Client: The target is vaccinia virus protein A33: STTQYDHKESCNGLYYQGSCYILHSDYQMFSDAAANCTAESSTLPNKSDVMITWLIDYVEDTWGSDGNPITKTTSDYQDSDVSQEVRKYFCVKTMN

The starting antibody Fv, numbered sequentially along each chain, is: VH: QVQLVQSGPEVKKPGTSMKISCKASGFADDILSIQWVRQARGQRLEWIGWIKIERGRTNYAQKFQERVTITRDMSTSTAYMELSSLRSEDTAVYYCAASGIFGDPYGYWGQGTLVTVSS VL: DIQMTQSPSSLSASVGDRVTITCRASQSVYEVLNWYQQKPGRAPKLLIYAADLLASGVPSRFSGSGSGTDFTLTISSLQPEDFATYYCQQSYDYPYTFGQGTKLEIK

Backbone model:
């Protein structure tokens, strides 16, 4: 179980701490975005994983795994119709 | 490869406004955000604000909040920064810098635009 | 605003020297710290992001380290093209402030 290959080279997206963040430029409601990521053996980003990293500037305003857009602060959005919004999103896969 | 080309130098009188353009070429649809930074002669770089391209959301440094407007035109891949009520201390070189969906944060910089404010 | 203080303000060195420049934040910025090189009349060029990640196309003699409040840029063997002014920038919290710069001159 030795691994010597550069996972960054195999990531067709943003690579950080063993995970590959791949942008999907199609606009989807949260549930469809989540399903698309699952179909790729991936998940939507977890806000806590990206919040204090350089990735936050990339994933801000895209779907988070909790069903909300990812924000740098706890309460930046005033949009009460989040369930009807469509957004771009990232799918995150742990590289093994 | 993304390239950022800024509009040319401007000479302005105090109390007027200036508007600088920053046009992206190459893979312009890969740009997520544009920040604006200025540098007066002999001074440090100063962050003005930024715009997220997708939804046009902006964030401005408090110092500039009342005078700056950053916008973008997605059809021409161009961002704009307008600064009103100009003062002599606004004399500086103004830069735009971009972050893309691939690559390095703020890895692409425009060539700079000198704005001179004098009576 | 998070204040960024660089040290030293200026520095003279010879080709081949190992050079170290430091940057201190007034509060934690975690690892969200960039380093830039700027030559007169030119736009800044990104060298390092996320404190220690080398930007594309930047020679490996440049390296970064640190987290929290204390950060270091190191040039392992100074080359003639490295004489420039160097800036740190935190991009953790608005406004994304820069240090005052370190001018690196030929001895």
């Amino acid at each position: 179980s030795t691994t010597q290959y550069d996972h960054k080279e195999s990531c067709n997206g943003l690579y950080y701490q063993g995970s590959c963040y791949i942008l999907h430029s199609d606009y989807q409601m949260f549930s469809d975005a989540a399903a698309n990521c699952t179909a790729e053996s991936s998940t939507l980003p977890n806000k806590s994983d990206v919040m204090i990293t350089w990735l936050i500037d990339y994933v801000e305003d895209t779907w988070g795994s909790d069903g909300n857009p990812i924000t740098k602060t706890t309460s930046d959005y005033q949009d009460s119709d989040v369930s009807q919004e469509v957004r771009k999103y990232f799918c995150v896969k742990t590289m093994n | 490869q993304v390239q950022l080309v800024q509009s040319g130098p401007e000479v302005k009188k105090p109390g007027t406004s200036m508007k600088i353009s920053c046009k992206a070429s190459g893979f312009a649809d890969d740009i997520l955000s544009i920040q604006w930074v200025r540098q007066a002669r002999g001074q440090r770089l100063e962050w003005i604000g930024w715009i997220k391209i997708e939804r046009g959301r902006t964030n401005y440094a408090q110092k500039f909040q009342e005078r700056v407007t950053i916008t973008r035109d997605m059809s021409t891949s161009t961002a704009y920064m307008e600064l009103s009520s100009l003062r002599s201390e606004d004399t500086a070189v103004y830069y735009c810098a971009a972050s893309g969906i691939f690559g390095d944060p703020y890895g692409y910089w425009g060539q700079g635009t000198l704005v001179t404010v004098s009576s | 605003d998070i204040q960024m203080t660089q040290s030293p303000s200026s520095l003279s060195a010879s080709v081949g020297d190992r050079v170290t420049i430091t940057c201190r934040a007034s509060q934690s910025v975690y690892e969200v710290l960039n380093w830039y090189q700027q030559k007169p009349g030119r736009a800044p060029k990104l060298l390092i992001y996320a404190a220690d990640l080398l930007a594309s196309g930047v020679p490996s003699r440049f390296s970064g380290s640190g987290s929290g409040t204390d950060f270091t840029l190191t040039i392992s063997s100074l080359q003639p093209e490295d004489f420039a002014t160097y800036y740190c920038q935190q991009s953790y919290d608005y406004p994304y402030t820069f240090g005052q710069g370190t001018k690196l001159e030929i001895k």

Consultant: All structures and binding changes here are a model's predictions, not observations.

Client: HC L32 in CDR-H1 packs against target Y58. Does L32N do anything to binding?

Consultant: Not really, it's predicted to be neutral. Asparagine keeps that contact and hydrogen-bonds to target D57's backbone, perhaps offsetting lost hydrophobic surface. The starting design remains the reference.

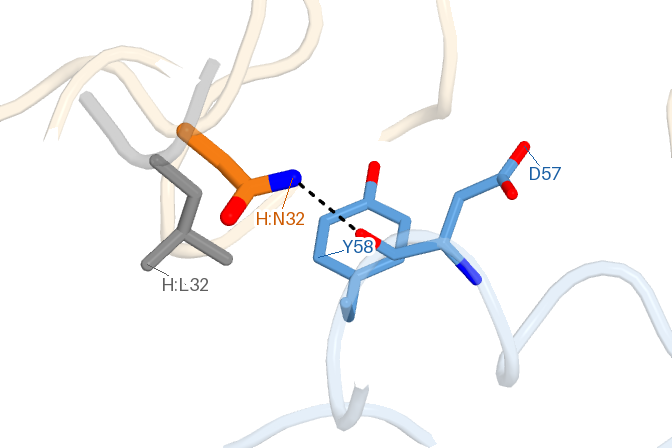
HC L32N beside target D57 and Y58, with the old side chain gray, the new orange and the target blue. Each close-up shows one of several predicted models, with close polar atoms joined by dashes; the text goes by what most predictions agree on, which may be fewer bonds.

Client: LC Y30 (CDR-L1) and Y92 (CDR-L3) both touch target I52. Would Y30G/Y92F improve on the reference?

Consultant: No, a predicted setback, with no reliable pose. Glycine removes an entire ring, a plausible cause, but this mutant cannot separate the edits.

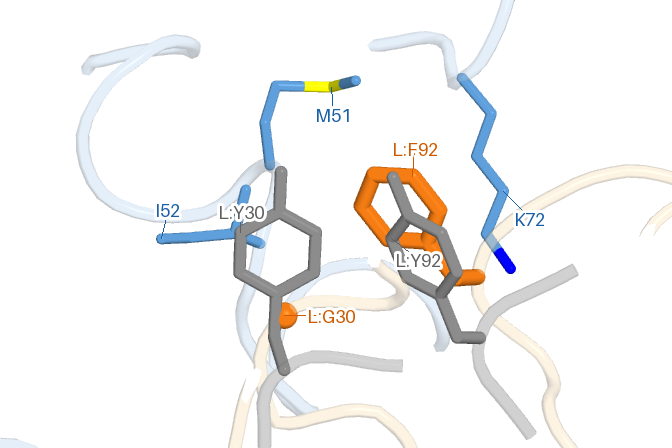
LC Y30G/Y92F near target M51, I52 and K72.

Client: HC P105 in CDR-H3 rests against target W54 and Y58. Is P105W a downgrade?

Consultant: Yes, a large predicted downgrade, without a trustworthy pose. Compact, rigid proline probably fits where tryptophan cannot.

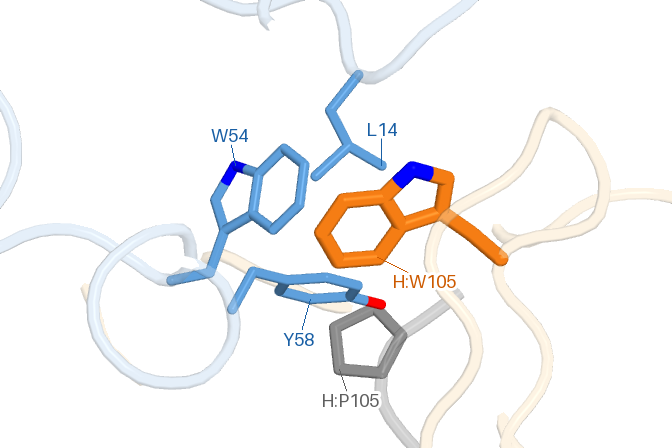
HC P105W laid onto the reference's pose, near target L14, W54 and Y58.

Client: Back at HC L32, against target Y58, does L32A reduce affinity?

Consultant: Yes, predicted affinity falls sharply, and the pose is uncertain. Alanine presumably offers neither leucine's reach nor asparagine's hydrogen bond.

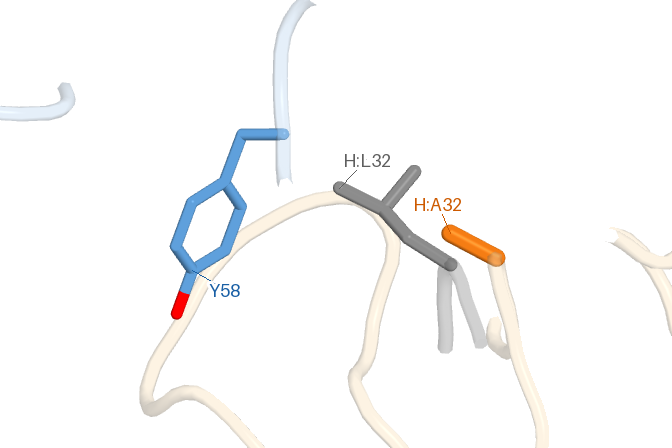
HC L32A beside target Y58.

Client: HC E54 in CDR-H2 hydrogen-bonds to target Y27 and touches K88; HC D104 in CDR-H3 grazes target Y58. Does E54D/D104E change binding?

Consultant: Not really, it's computed as neutral. HC D54 keeps those contacts and adds a salt bridge to target K88, HC E104 stays peripheral, and HC R57 pairs with target D76. Both edits preserve charge, which may explain the tolerance.

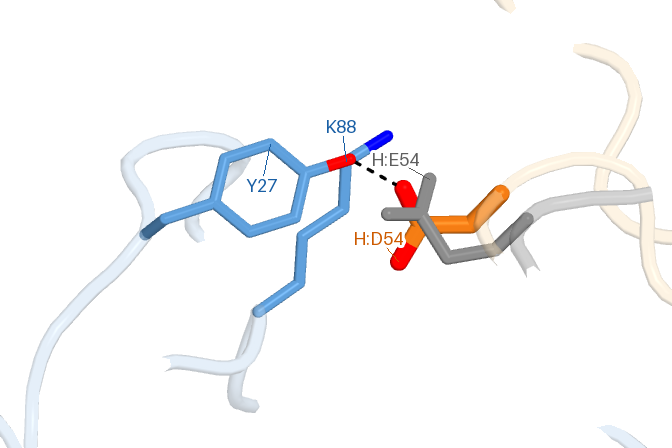
HC E54D with target Y27 and K88.

Client: Framework residue LC Y49 lies against target W54. Would Y49M be an improvement?

Consultant: No, a major predicted setback, leaving no dependable pose. Flexible methionine may be a poor substitute for a flat ring against tryptophan.

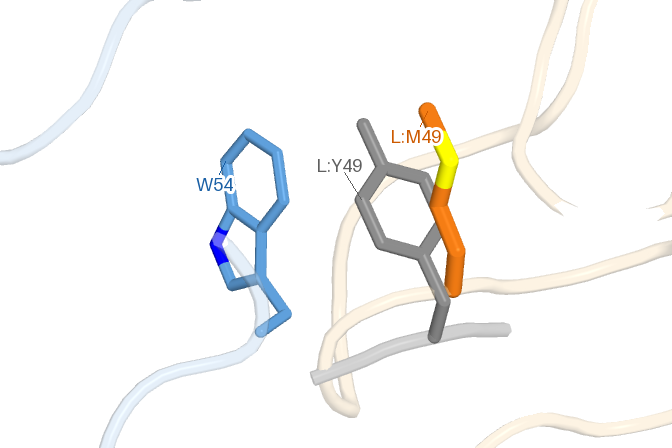
LC Y49M beside target W54.

Client: LC A50 in CDR-L2 also meets target W54. Should A50I count as a downgrade?

Consultant: Yes, a severe one in the model, which cannot place the binder confidently. Branched isoleucine likely crowds a space suited to a methyl group.

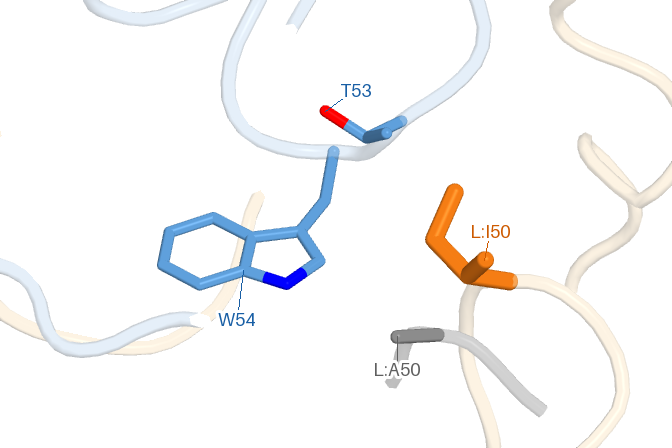
LC A50I near target T53 and W54.

Client: HC L32 contacts target Y58, and HC F102 in CDR-H3 contacts target G13. Does L32N/F102Y reduce affinity?

Consultant: No, predicted affinity increases, making this the reference. HC N32 bonds to target D57's backbone. HC Y102 packs against target G13, L14 and L23, and hydrogen-bonds to L23's backbone. Since L32N alone is neutral, the tyrosine probably drives the gain, though the edits may cooperate.

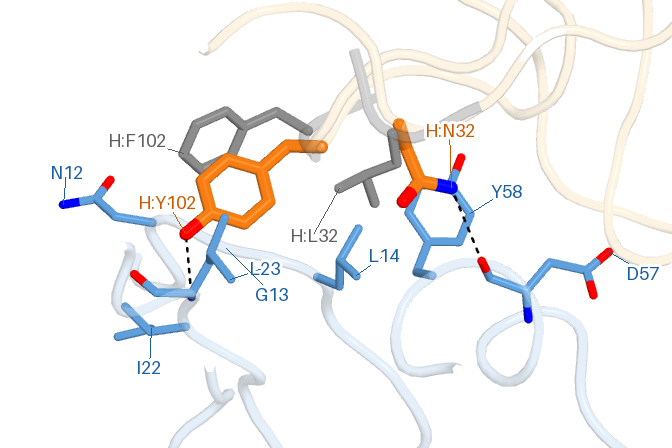
HC L32N/F102Y with target G13, L14, L23, D57 and Y58.

Client: LC Y96 in CDR-L3 hydrogen-bonds to target D57 and K72. Does Y96V affect binding?

Consultant: Yes, it greatly weakens predicted binding, and no convincing pose emerges. Short, nonpolar valine cannot supply those bonds, which likely matters beside two charged residues.

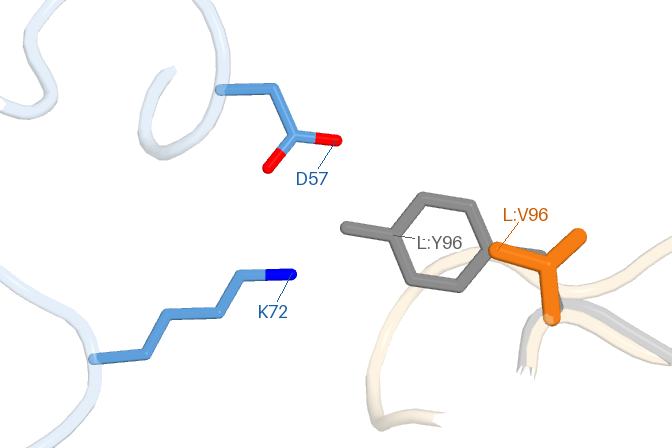
LC Y96V laid onto the reference's pose, near target D57 and K72.

Client: Would swapping LC Y30, against target I52, for leucine in Y30L help?

Consultant: No, a large predicted setback. Leucine still touches I52, while LC S91 gains a backbone hydrogen bond to target K72 and LC Y96 loses its packing against target D57. These shifts hardly explain the drop; the broad ring may matter.

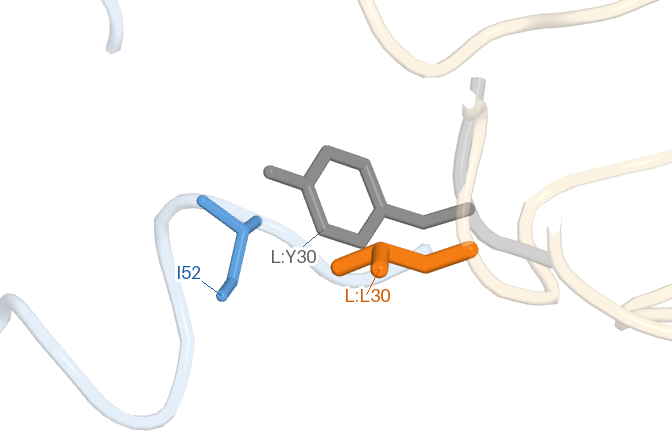
LC Y30L beside target I52.

Client: LC Y92 is target I52's other partner. Is Y92W a downgrade?

Consultant: Yes, a predicted downgrade. Tryptophan reaches target M51 as well, and LC L53 meets target W54, but LC Y96 stops packing against target D57. The bigger ring may fit awkwardly despite touching more.

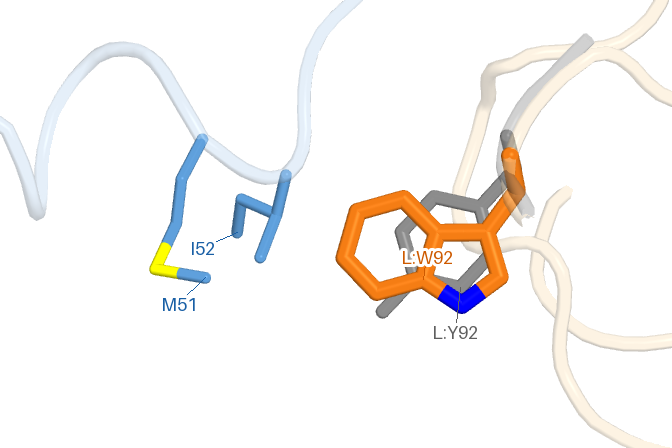
LC Y92W with target M51 and I52.

Client: HC I101 in CDR-H3 sits against target L23. Does I101L lower affinity?

Consultant: Yes, computed affinity decreases. Leucine keeps the contact, so the cause is unclear; isoleucine's branching near the backbone may suit the loop better.

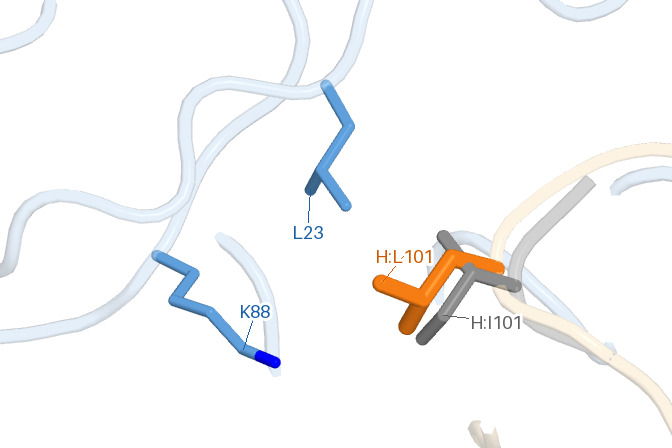
HC I101L near target L23 and K88.

Client: HC R57 in CDR-H2 forms salt bridges with target D61 and D76. Does R57W do anything?

Consultant: Yes, it weakens predicted binding considerably. Tryptophan packs against target D61 and Y77 but lacks charge. Although HC R55 picks up D61, HC K52 loses its bond to target E60's backbone and LC Y96 its packing against target D57. This acidic patch apparently wants a cation.

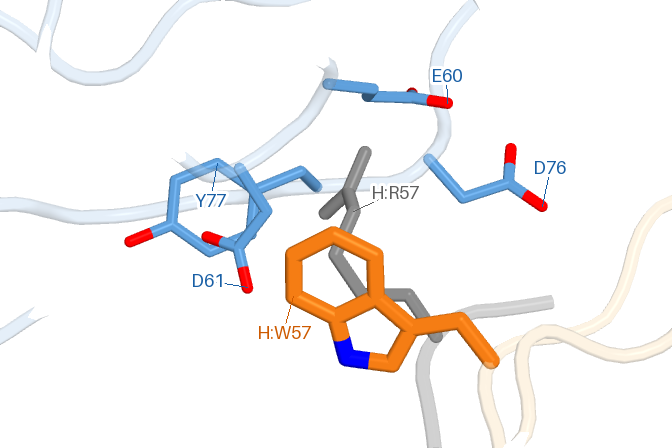
HC R57W among target E60, D61, D76 and Y77.

Client: HC I101 touches target L23, while HC Y102 contacts target G13, L14 and L23. Would I101L/Y102F improve things?

Consultant: No, a predicted setback. Leucine retains its contact, but phenylalanine loses both packing and hydrogen bonding with L23. Because I101L already hurts alone, the missing hydroxyl's share is uncertain.

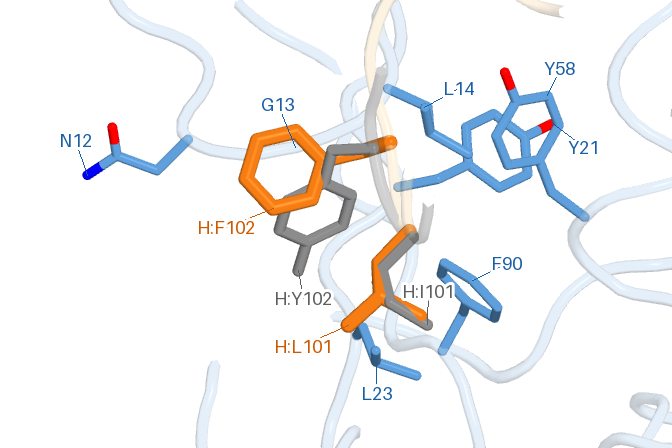
HC I101L/Y102F near target G13, L14 and L23.

Client: Returning to LC Y92, against target I52, is Y92F alone a downgrade?

Consultant: No, a predicted upgrade, and the new reference. Phenylalanine keeps the contact, so this hydrophobic spot may prefer a modest ring without a hydroxyl. LC Y96 loses its packing against target D57 here too, so that loss alone seems a poor guide. The result also points toward Y30G as the earlier pair's problem.

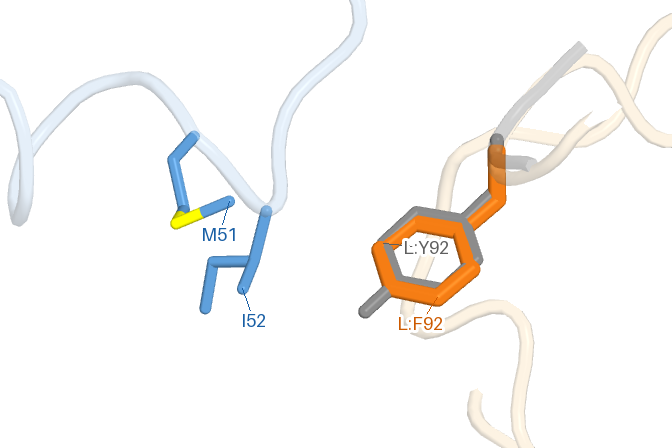
LC Y92F with target M51 and I52.

Client: LC D93 in CDR-L3 has no consistent target contact. Does D93Q reduce affinity?

Consultant: No, predicted affinity holds steady, although HC I101 loses touch with target L23. Glutamine finds no lasting partner either, probably explaining the indifference. The reference stands.

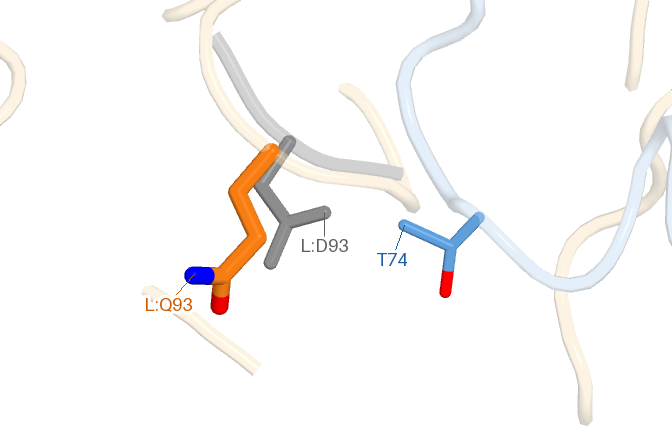
LC D93Q near target T74.

Client: LC Y94 in CDR-L3 packs against target K72. Does Y94W alter binding?

Consultant: Yes, it strengthens predicted binding and becomes the reference. The broader ring may cover that lysine better. Elsewhere, HC R55 gains a salt bridge to target D61, HC R57 a hydrogen bond to target T71, and HC S99 contact with target Y58.

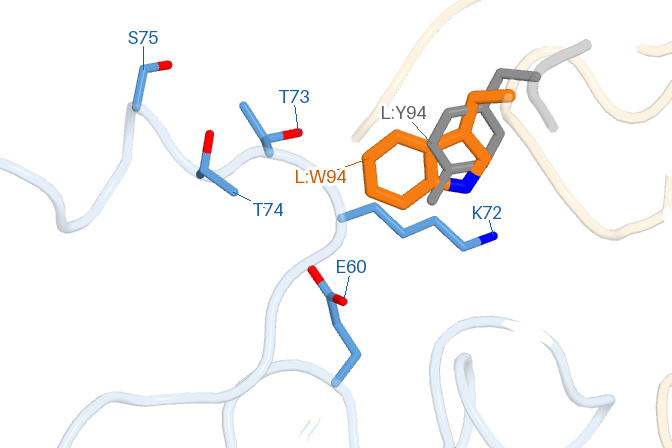
LC Y94W near target E60, K72, T73, T74 and S75.

Client: LC V32 in CDR-L1 touches target T53 and W54, and LC W94 touches target K72. Would V32P/W94Y be an improvement?

Consultant: No, a predicted setback. Proline adds target I52, tyrosine keeps K72, and LC E31 engages target T53 and W54. However, HC R55 and R57 lose contacts with target D61, and HC R57 with T71. Undoing the favorable tryptophan could explain this, leaving proline's own effect unknown.

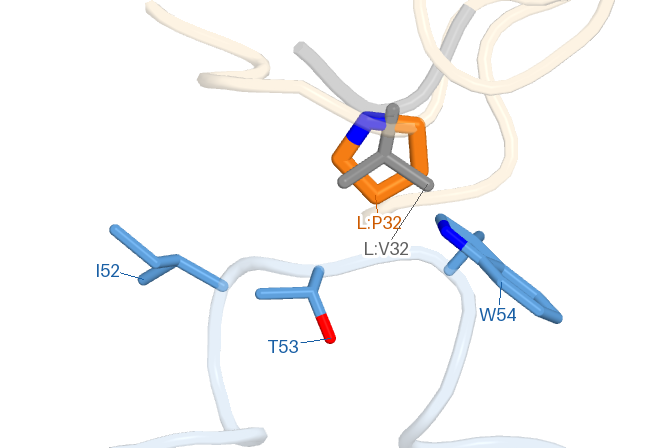
LC V32P with target I52, T53 and W54.

Client: Which design is best overall?

Consultant: The one carrying HC L32N/F102Y and LC Y92F/Y94W, with a confidently modelled interface and far better predicted binding than the start: VH: QVQLVQSGPEVKKPGTSMKISCKASGFADDINSIQWVRQARGQRLEWIGWIKIERGRTNYAQKFQERVTITRDMSTSTAYMELSSLRSEDTAVYYCAASGIYGDPYGYWGQGTLVTVSS VL: DIQMTQSPSSLSASVGDRVTITCRASQSVYEVLNWYQQKPGRAPKLLIYAADLLASGVPSRFSGSGSGTDFTLTISSLQPEDFATYYCQQSFDWPYTFGQGTKLEIK

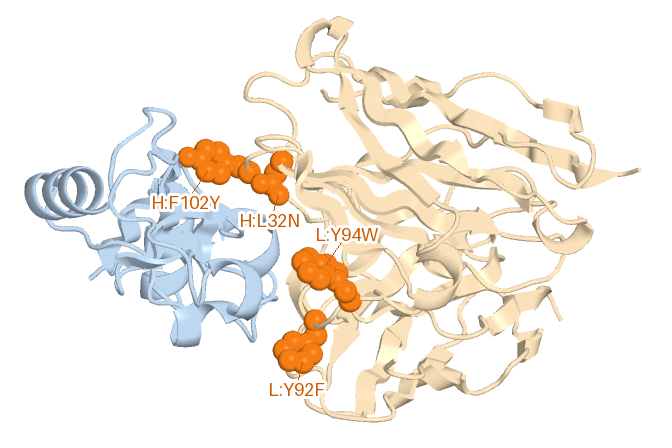
The final complex, with the target pale blue, the binder pale orange and the changed side chains as orange spheres.

Client: What does this target want from a binder?

Consultant: Around target W54 and Y58, the predictions favor a close fit: aromatic LC Y49, small LC A50 and compact HC P105. HC N32 or L32 serves beside Y58. Target I52 prefers rings, LC Y30 and F92, while target L23 suits HC I101 and hydrogen-bonding HC Y102.

On the charged surfaces, they favor LC W94 against target K72, LC Y96 bonding to target D57 and K72, and positive HC R57 near target E60, D61 and D76. Either acid seems acceptable at HC 54, facing target Y27 and K88.

They argue against added bulk at HC 105, LC 50 or LC 92, alanine at HC 32, removing the tyrosines at LC 30, 49 or 96, and losing the charge at HC 57. Extra contacts alone do not ensure better predicted binding.